# Editing a minibinder against a Deinococcus antitoxin domain

## The starting design

The starting design is a helical, 78-residue minibinder set against the Xre/MbcA/ParS-like toxin-binding domain-containing antitoxin protein of Deinococcus hopiensis. All structures and binding changes here come from computation, with nothing measured at the bench.

Target sequence: MRENKDLNPVKLAALLGMSVAELAQAVGSDAAVLQRESATISDLQSKLHPVAMLAHTLTQQLGSPESVRLWLRLPNAELDGLLPITFVLEGHAKDLEPLVRLSAEGVFS

Starting binder: PTLKEAFERLRDGDFEDKEDARAALREFVDALKEKKGEGYEFSPKERRAFLFLLIQFFQKYPEYEEDIYEAGKEINAQ

Predicted starting complex, target first:
């Protein structure tokens, strides 16, 4: 678990190409709460954790924030052609985790 | 070109001119459409490889982001 330090909601939203309002929707929080730098956000950290884990895993696999944003916004066969970002906005980031860990294999070699 | 040829050209190509890279992407998309027009249904493994190809292409040619989004739609269109 790598979220026990200081998950920054504003930086997390930016990494994913989301507004703070969209991130608030995704985690079931108020946007104003996400913008505070308050030590009373331990409950917020728990809500952010699935999104933060996904963001870190995507960054490891894809290597750049721009590629992370692209992956989130390309239709995905494992999601029946739906966009992964839609699942994040609907609070289902945890369900995407297994998909991110799949590696490409040579399809023609 | 065949889909295999277009895939390999896009994956392995060393394009002197950015427009040649863009043309290679368009050839790949055209080959996808042709293969689907023959009734072929891509497996999940094939679609993952195509998606990864697009991400790798984006890392080299981020200026073609819109073309890459269109290609991504084509990979999953039925």
């Amino acid at each position: 678990m790598r979220e026990n330090k200081d998950l920054n909601p504003v930086k997390l939203a930016a990494l994913l190409g989301m507004s703070v309002a969209e991130l608030a929707q995704a985690v079931g929080s108020d946007a104003a709460v996400l913008q505070r730098e308050s030590a009373t956000i331990s409950d917020l950290q728990s809500k952010l954790h699935p999104v933060a884990m996904l963001a870190h895993t995507l960054t490891q696999q894809l290597g750049s924030p721009e590629s992370v944003r692209l992956w989130l916004r390309l239709p995905n066969a494992e999601l029946d052609g739906l966009l992964p970002i839609t699942f994040v906005l609907e609070g289902h980031a945890k369900d995407l985790e297994p998909l991110v860990r799949l590696s490409a294999e040579g399809v023609f070699s | 070109p065949t889909l295999k040829e277009a895939f390999e050209r896009l994956r392995d190509g060393d394009f002197e001119d950015k427009e040649d890279a863009r043309a290679a992407l368009r050839e790949f998309v055209d080959a996808l459409k042709e293969k689907k027009g023959e009734g072929y249904e891509f497996s999940p493994k094939e679609r993952r490889a195509f998606l990864f190809l697009l991400i790798q292409f984006f890392q080299k040619y981020p200026e073609y982001e819109e073309d890459i989004y269109e290609a991504g739609k084509e990979i999953n269109a039925q």

Binder helix 3 supplies most of the interface. Its L51, I55 and F58 cover a largely nonpolar target surface that includes L62, L70, W71 and L74. Its R48 forms a salt bridge with target E78, while Q59 hydrogen-bonds to target S67 and the L62 backbone. Helix 1 leans on target F108, and helix 4 lies along the target from L70 to A77. This design is the current lead as editing begins.

## Round 1: A49R+N76Q

Binder A49 rests on target V107, and binder N76 hydrogen-bonds to the backbone of target P75 and A77. Relative to the current lead, A49R+N76Q is likely detrimental to binding. Q76 keeps those bonds, but R49 only grazes the target, and helix 1 loses target F108. A long, charged side chain may fit poorly at 49.

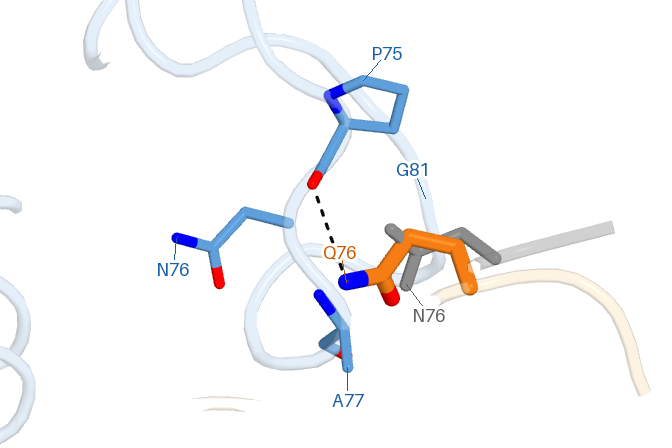
N76Q beside target P75, N76, A77 and G81, with the old side chain gray, the new one orange and target residues blue. Here and below, any dashes link polar atoms that lie close in one sampled model; some don't hold up in repeat predictions, and the text doesn't count them.

## Round 2: R9E+R47A

Binder R9 has no steady target contact, while R47 lies against target A77. The prediction classes this mutant as affinity-enhancing, and it becomes the current lead. E9 makes no steady contact either, A47 merely brushes target A77, and binder N76 loses target P75. The contacts do not explain the gain.

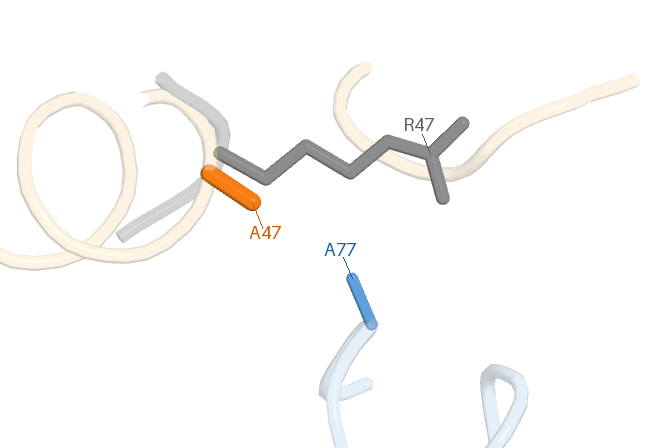
R47A beside target A77.

## Round 3: K4F+E8P+A49P

Binder K4 touches target F108, E8 grazes it, and A49 meets target V107. In this variant, predicted binding is far weaker than in the current lead. No reliable pose emerges. Proline cannot donate a backbone hydrogen bond, so it may disrupt helices 1 and 3.

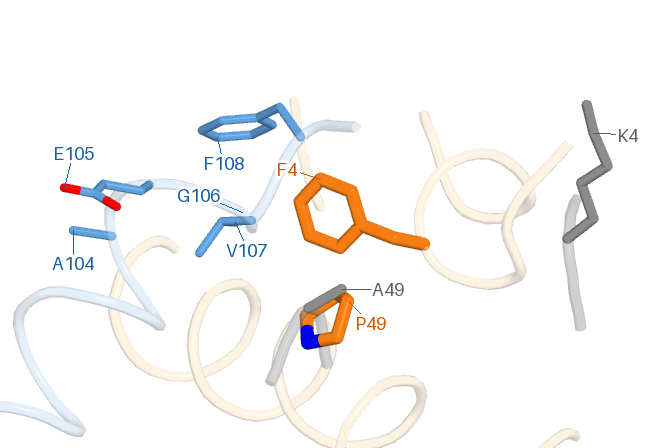
A49P and K4F near target residues A104 through F108.

## Round 4: F7L+L51M+F58R

Binder F7 contacts target F108, L51 contacts target W71 and L74, and F58 covers target E66, S67 and L70. With these edits, predicted binding gets much worse. The binder cannot be placed with confidence. Losing two aromatic rings and putting a charge near target L70 are plausible causes.

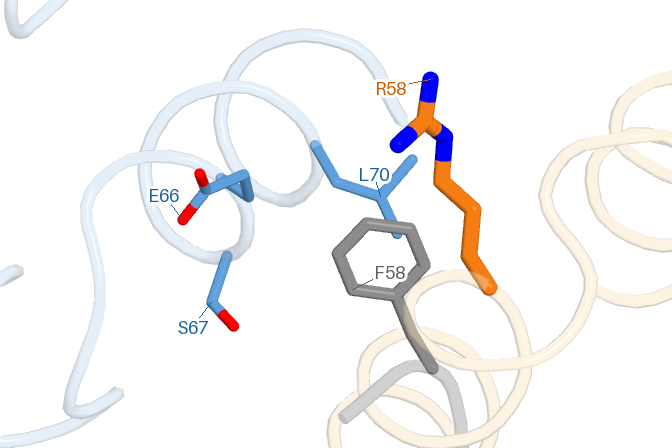
F58R near target E66, S67 and L70.

## Round 5: K45R+A49L+F58L

Binder K45 forms a salt bridge with target E105, A49 sits on target V107, and F58 spans target E66, S67 and L70. This combination is likely very detrimental to binding. Again, no dependable pose appears. Arginine preserves the charge, so suspicion falls on extra bulk at 49 or the missing ring at 58.

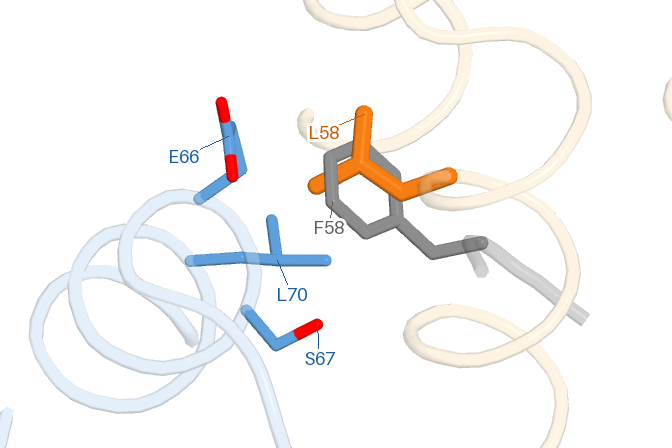
F58L near target E66, S67 and L70.

## Round 6: L51E+F58Y

Binder L51 lies on target W71 and L74, and F58 on target E66, S67 and L70. The mutant is predicted to be strongly affinity-reducing. Y58 keeps the same neighbors, while E51 trades nonpolar packing for a hydrogen bond to the target A77 backbone. That bond probably cannot repay the cost of taking a carboxylate out of water, though tyrosine's hydroxyl could also hurt.

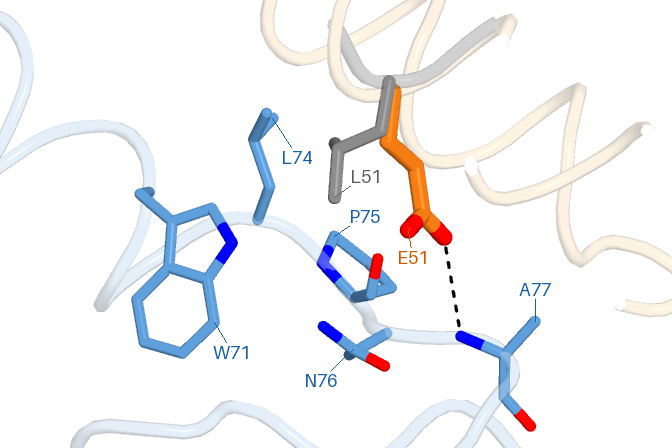
L51E near target W71, L74, P75, N76 and A77.

## Round 7: L3M+A49R+F50K

Binder L3 and F50 both meet target F108, and A49 meets target V107. In this variant, the modelled association is far weaker than in the current lead. None of the new residues holds a steady contact, and binder K4 and F7 also leave target F108. Positive charges seem ill suited to this greasy patch.

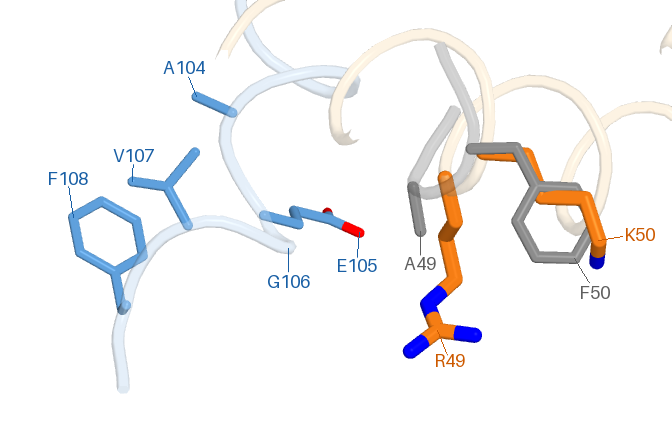
A49R and F50K near target residues A104 through F108.

## Round 8: R48E+A49Y+N76I

Binder R48 pairs with target E78, A49 touches target V107, and N76 bonds to the target A77 backbone. Here, predicted binding gets worse. E48 reaches target L102 but forfeits the salt bridge, Y49 just skims target G106, and I76 touches target P75 and A77 without hydrogen bonding. Repulsion from target E78 may add to these losses.

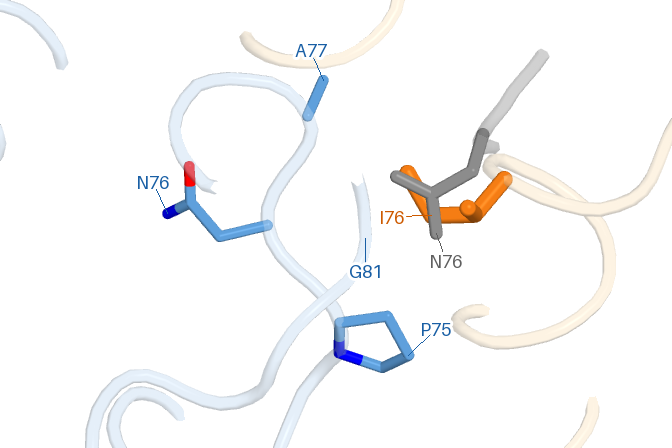
N76I beside target P75, N76, A77 and G81.

## Round 9: E46Y+A49D+F50M

Binder E46 and A49 rest on target V107, and F50 on target F108. Against the current lead, these edits are likely detrimental to binding. Y46 reaches target F108 and D49 touches both residues, but M50 has no steady contact, and binder L3 and K4 lose target F108. Aspartate is probably a poor partner for these nonpolar side chains.

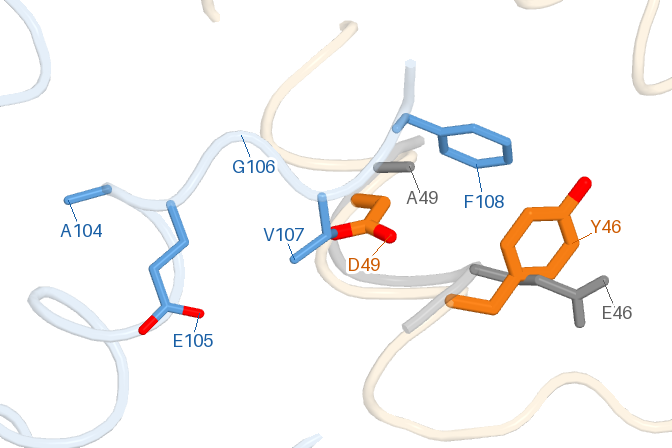
A49D and E46Y near target residues A104 through F108.

## Round 10: R48I+L51Y

Binder R48 forms the salt bridge to target E78, and L51 nestles against target W71 and L74. The computed verdict is a large loss of affinity. No trustworthy pose results. Isoleucine cannot pair with a charge, and tyrosine may be too bulky for the space leucine fills.

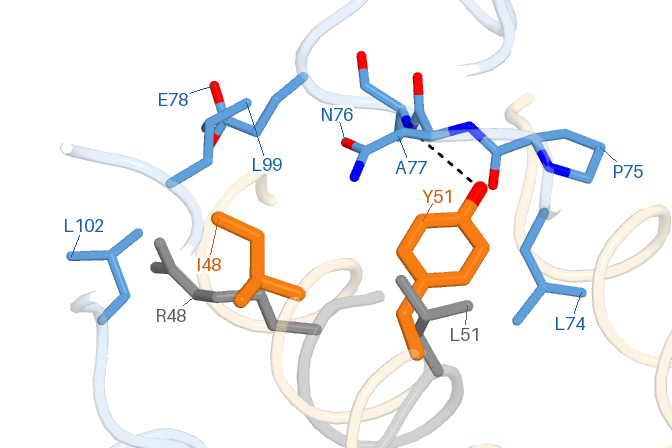
L51Y and R48I near target L74 through E78, L99 and L102.

## Round 11: L3W+E8M+F52W

Binder L3 contacts target F108, E8 brushes it, and F52 contacts target A104. In this variant, predicted binding is stronger, and it becomes the current lead, retaining R9E+R47A.

W3 meets target V107, M8 meets target F108, and W52 spreads across target L102, S103 and A104. Binder F7 gains target A104, R11 gains target F108, and R48 bonds to the target P98 backbone, while K4, E46 and F50 lose contacts. Larger nonpolar surfaces probably cover the target's C-terminal stretch better, though no single edit can claim the gain.

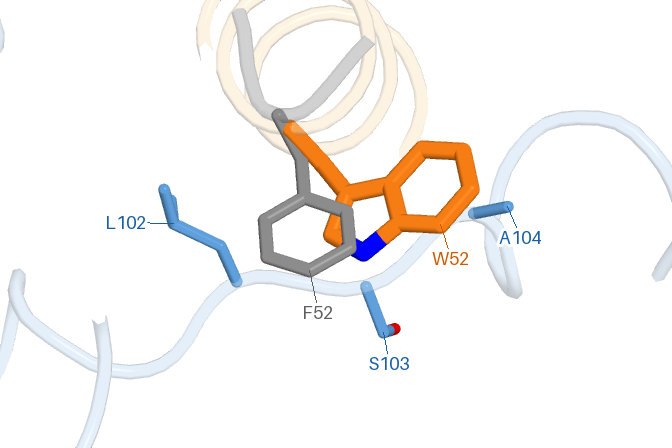
F52W beside target L102, S103 and A104.

## Round 12: K45R+E46L

Binder K45 and E46 now only skim target G106. With K45R+E46L, predicted binding gets worse. R45 bonds to the target G106 backbone and L46 reaches target V107, but binder W3 and F7 both lose that valine, and F7 also loses target A104. The new contacts may displace more useful ones.

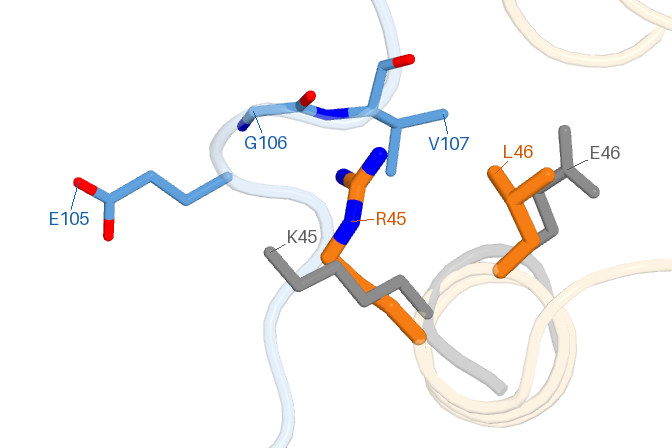
K45R and E46L beside target E105, G106 and V107.

## Round 13: F7I+K45R+Y69F

Binder F7 spans target A104, V107 and F108, K45 grazes target G106, and Y69 lies on target L70 and R73. These edits are likely detrimental to binding. F69 adds target L74 and R45 reaches target V107, but I7 keeps only target F108, and binder W3 and M8 lose their partners. Isoleucine may lack the ring's reach.

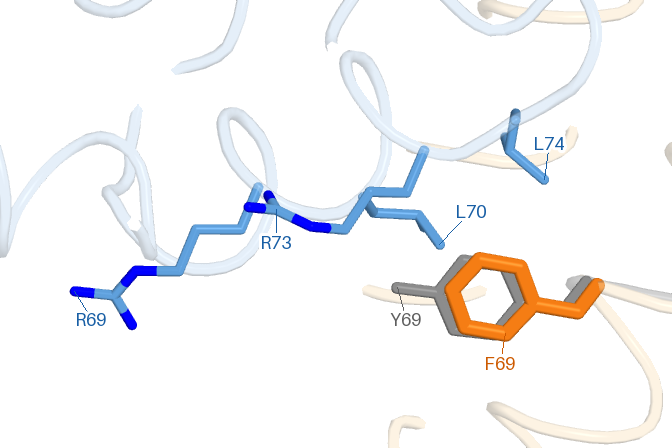
Y69F near target R69, L70, R73 and L74.

## Round 14: F7I+R48S

Binder F7 covers target A104, V107 and F108, while R48 engages target E78 and the backbone of target P98 and R101. The prediction classes this mutant as affinity-reducing. Neither replacement keeps a steady contact, and binder W3 loses target V107. Serine is uncharged and probably too short to replace arginine's network.

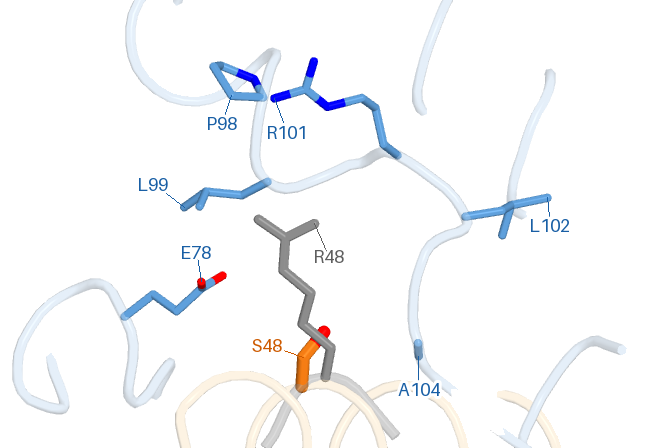
R48S near target E78, P98, L99, R101, L102 and A104.

## Round 15: A47M+I68D

Binder A47 lightly touches target A77, and I68 sits against target L70. In this variant, computed binding is far weaker than in the current lead. Its placement is uncertain, so contacts cannot be read. Aspartate beside a leucine could spoil nonpolar packing, although A47M may contribute.

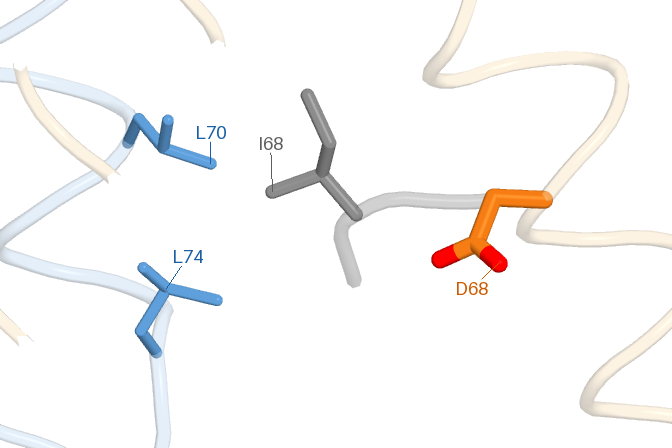
I68D near target L70 and L74, with the variant laid onto the earlier design's pose.

## Round 16: A49T+L51A+W52E

Binder A49 now meets target A104, L51 meets target L74 and L102, and W52 covers target L102 through A104. Here, predicted binding gets much worse. T49 shifts to target V107, A51 scarcely reaches target L74, and E52 loses target L102. Binder R48 also loses its bonds to the target backbone. Stripping away nonpolar bulk probably loosens the center of the interface.

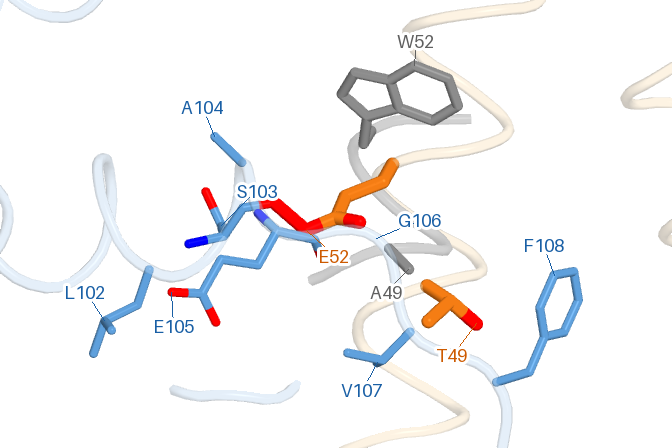
W52E and A49T near target residues L102 through F108.

## The final design

The best design comes from round 11 and carries L3W+E8M+R9E+R47A+F52W. It is predicted to bind far better than the start, with a confidently modelled interface.

Final binder: PTWKEAFMELRDGDFEDKEDARAALREFVDALKEKKGEGYEFSPKEARAFLWLLIQFFQKYPEYEEDIYEAGKEINAQ

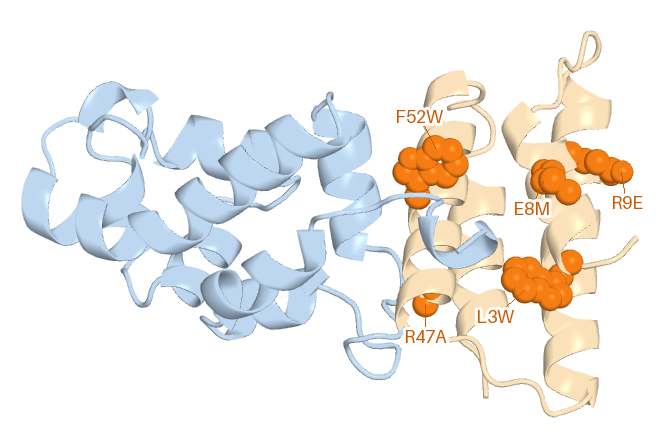
The final complex, with the target pale blue, the binder pale orange and side chains that differ from the start as orange spheres.

## What this target wants

Because edits always come in groups, preferences at single positions are inferences. The predictions favor nonpolar coverage of the target surface around L70, W71 and L74, supplied by binder L51, L54, I55, F58, I68 and Y69. Leucine at 51 and phenylalanine at 58 look especially worth keeping, since every variant replacing either fares far worse, even when the change is conservative.

Along target L102 through F108, the predictions favor large hydrophobic side chains at binder W3, F7, M8 and W52, alongside a small alanine at 49. Every variant that alters A49 falls behind.

Among polar contacts, they favor a long, positive side chain at binder 48, where arginine reaches both target E78 and nearby backbone. Binder Q59 and N76 also supply hydrogen bonds in the final model, though Q59 is never varied.

The predictions argue against charges on the nonpolar patches, prolines within helices, and new contacts that come at the expense of helix 1's hold on target V107 and F108.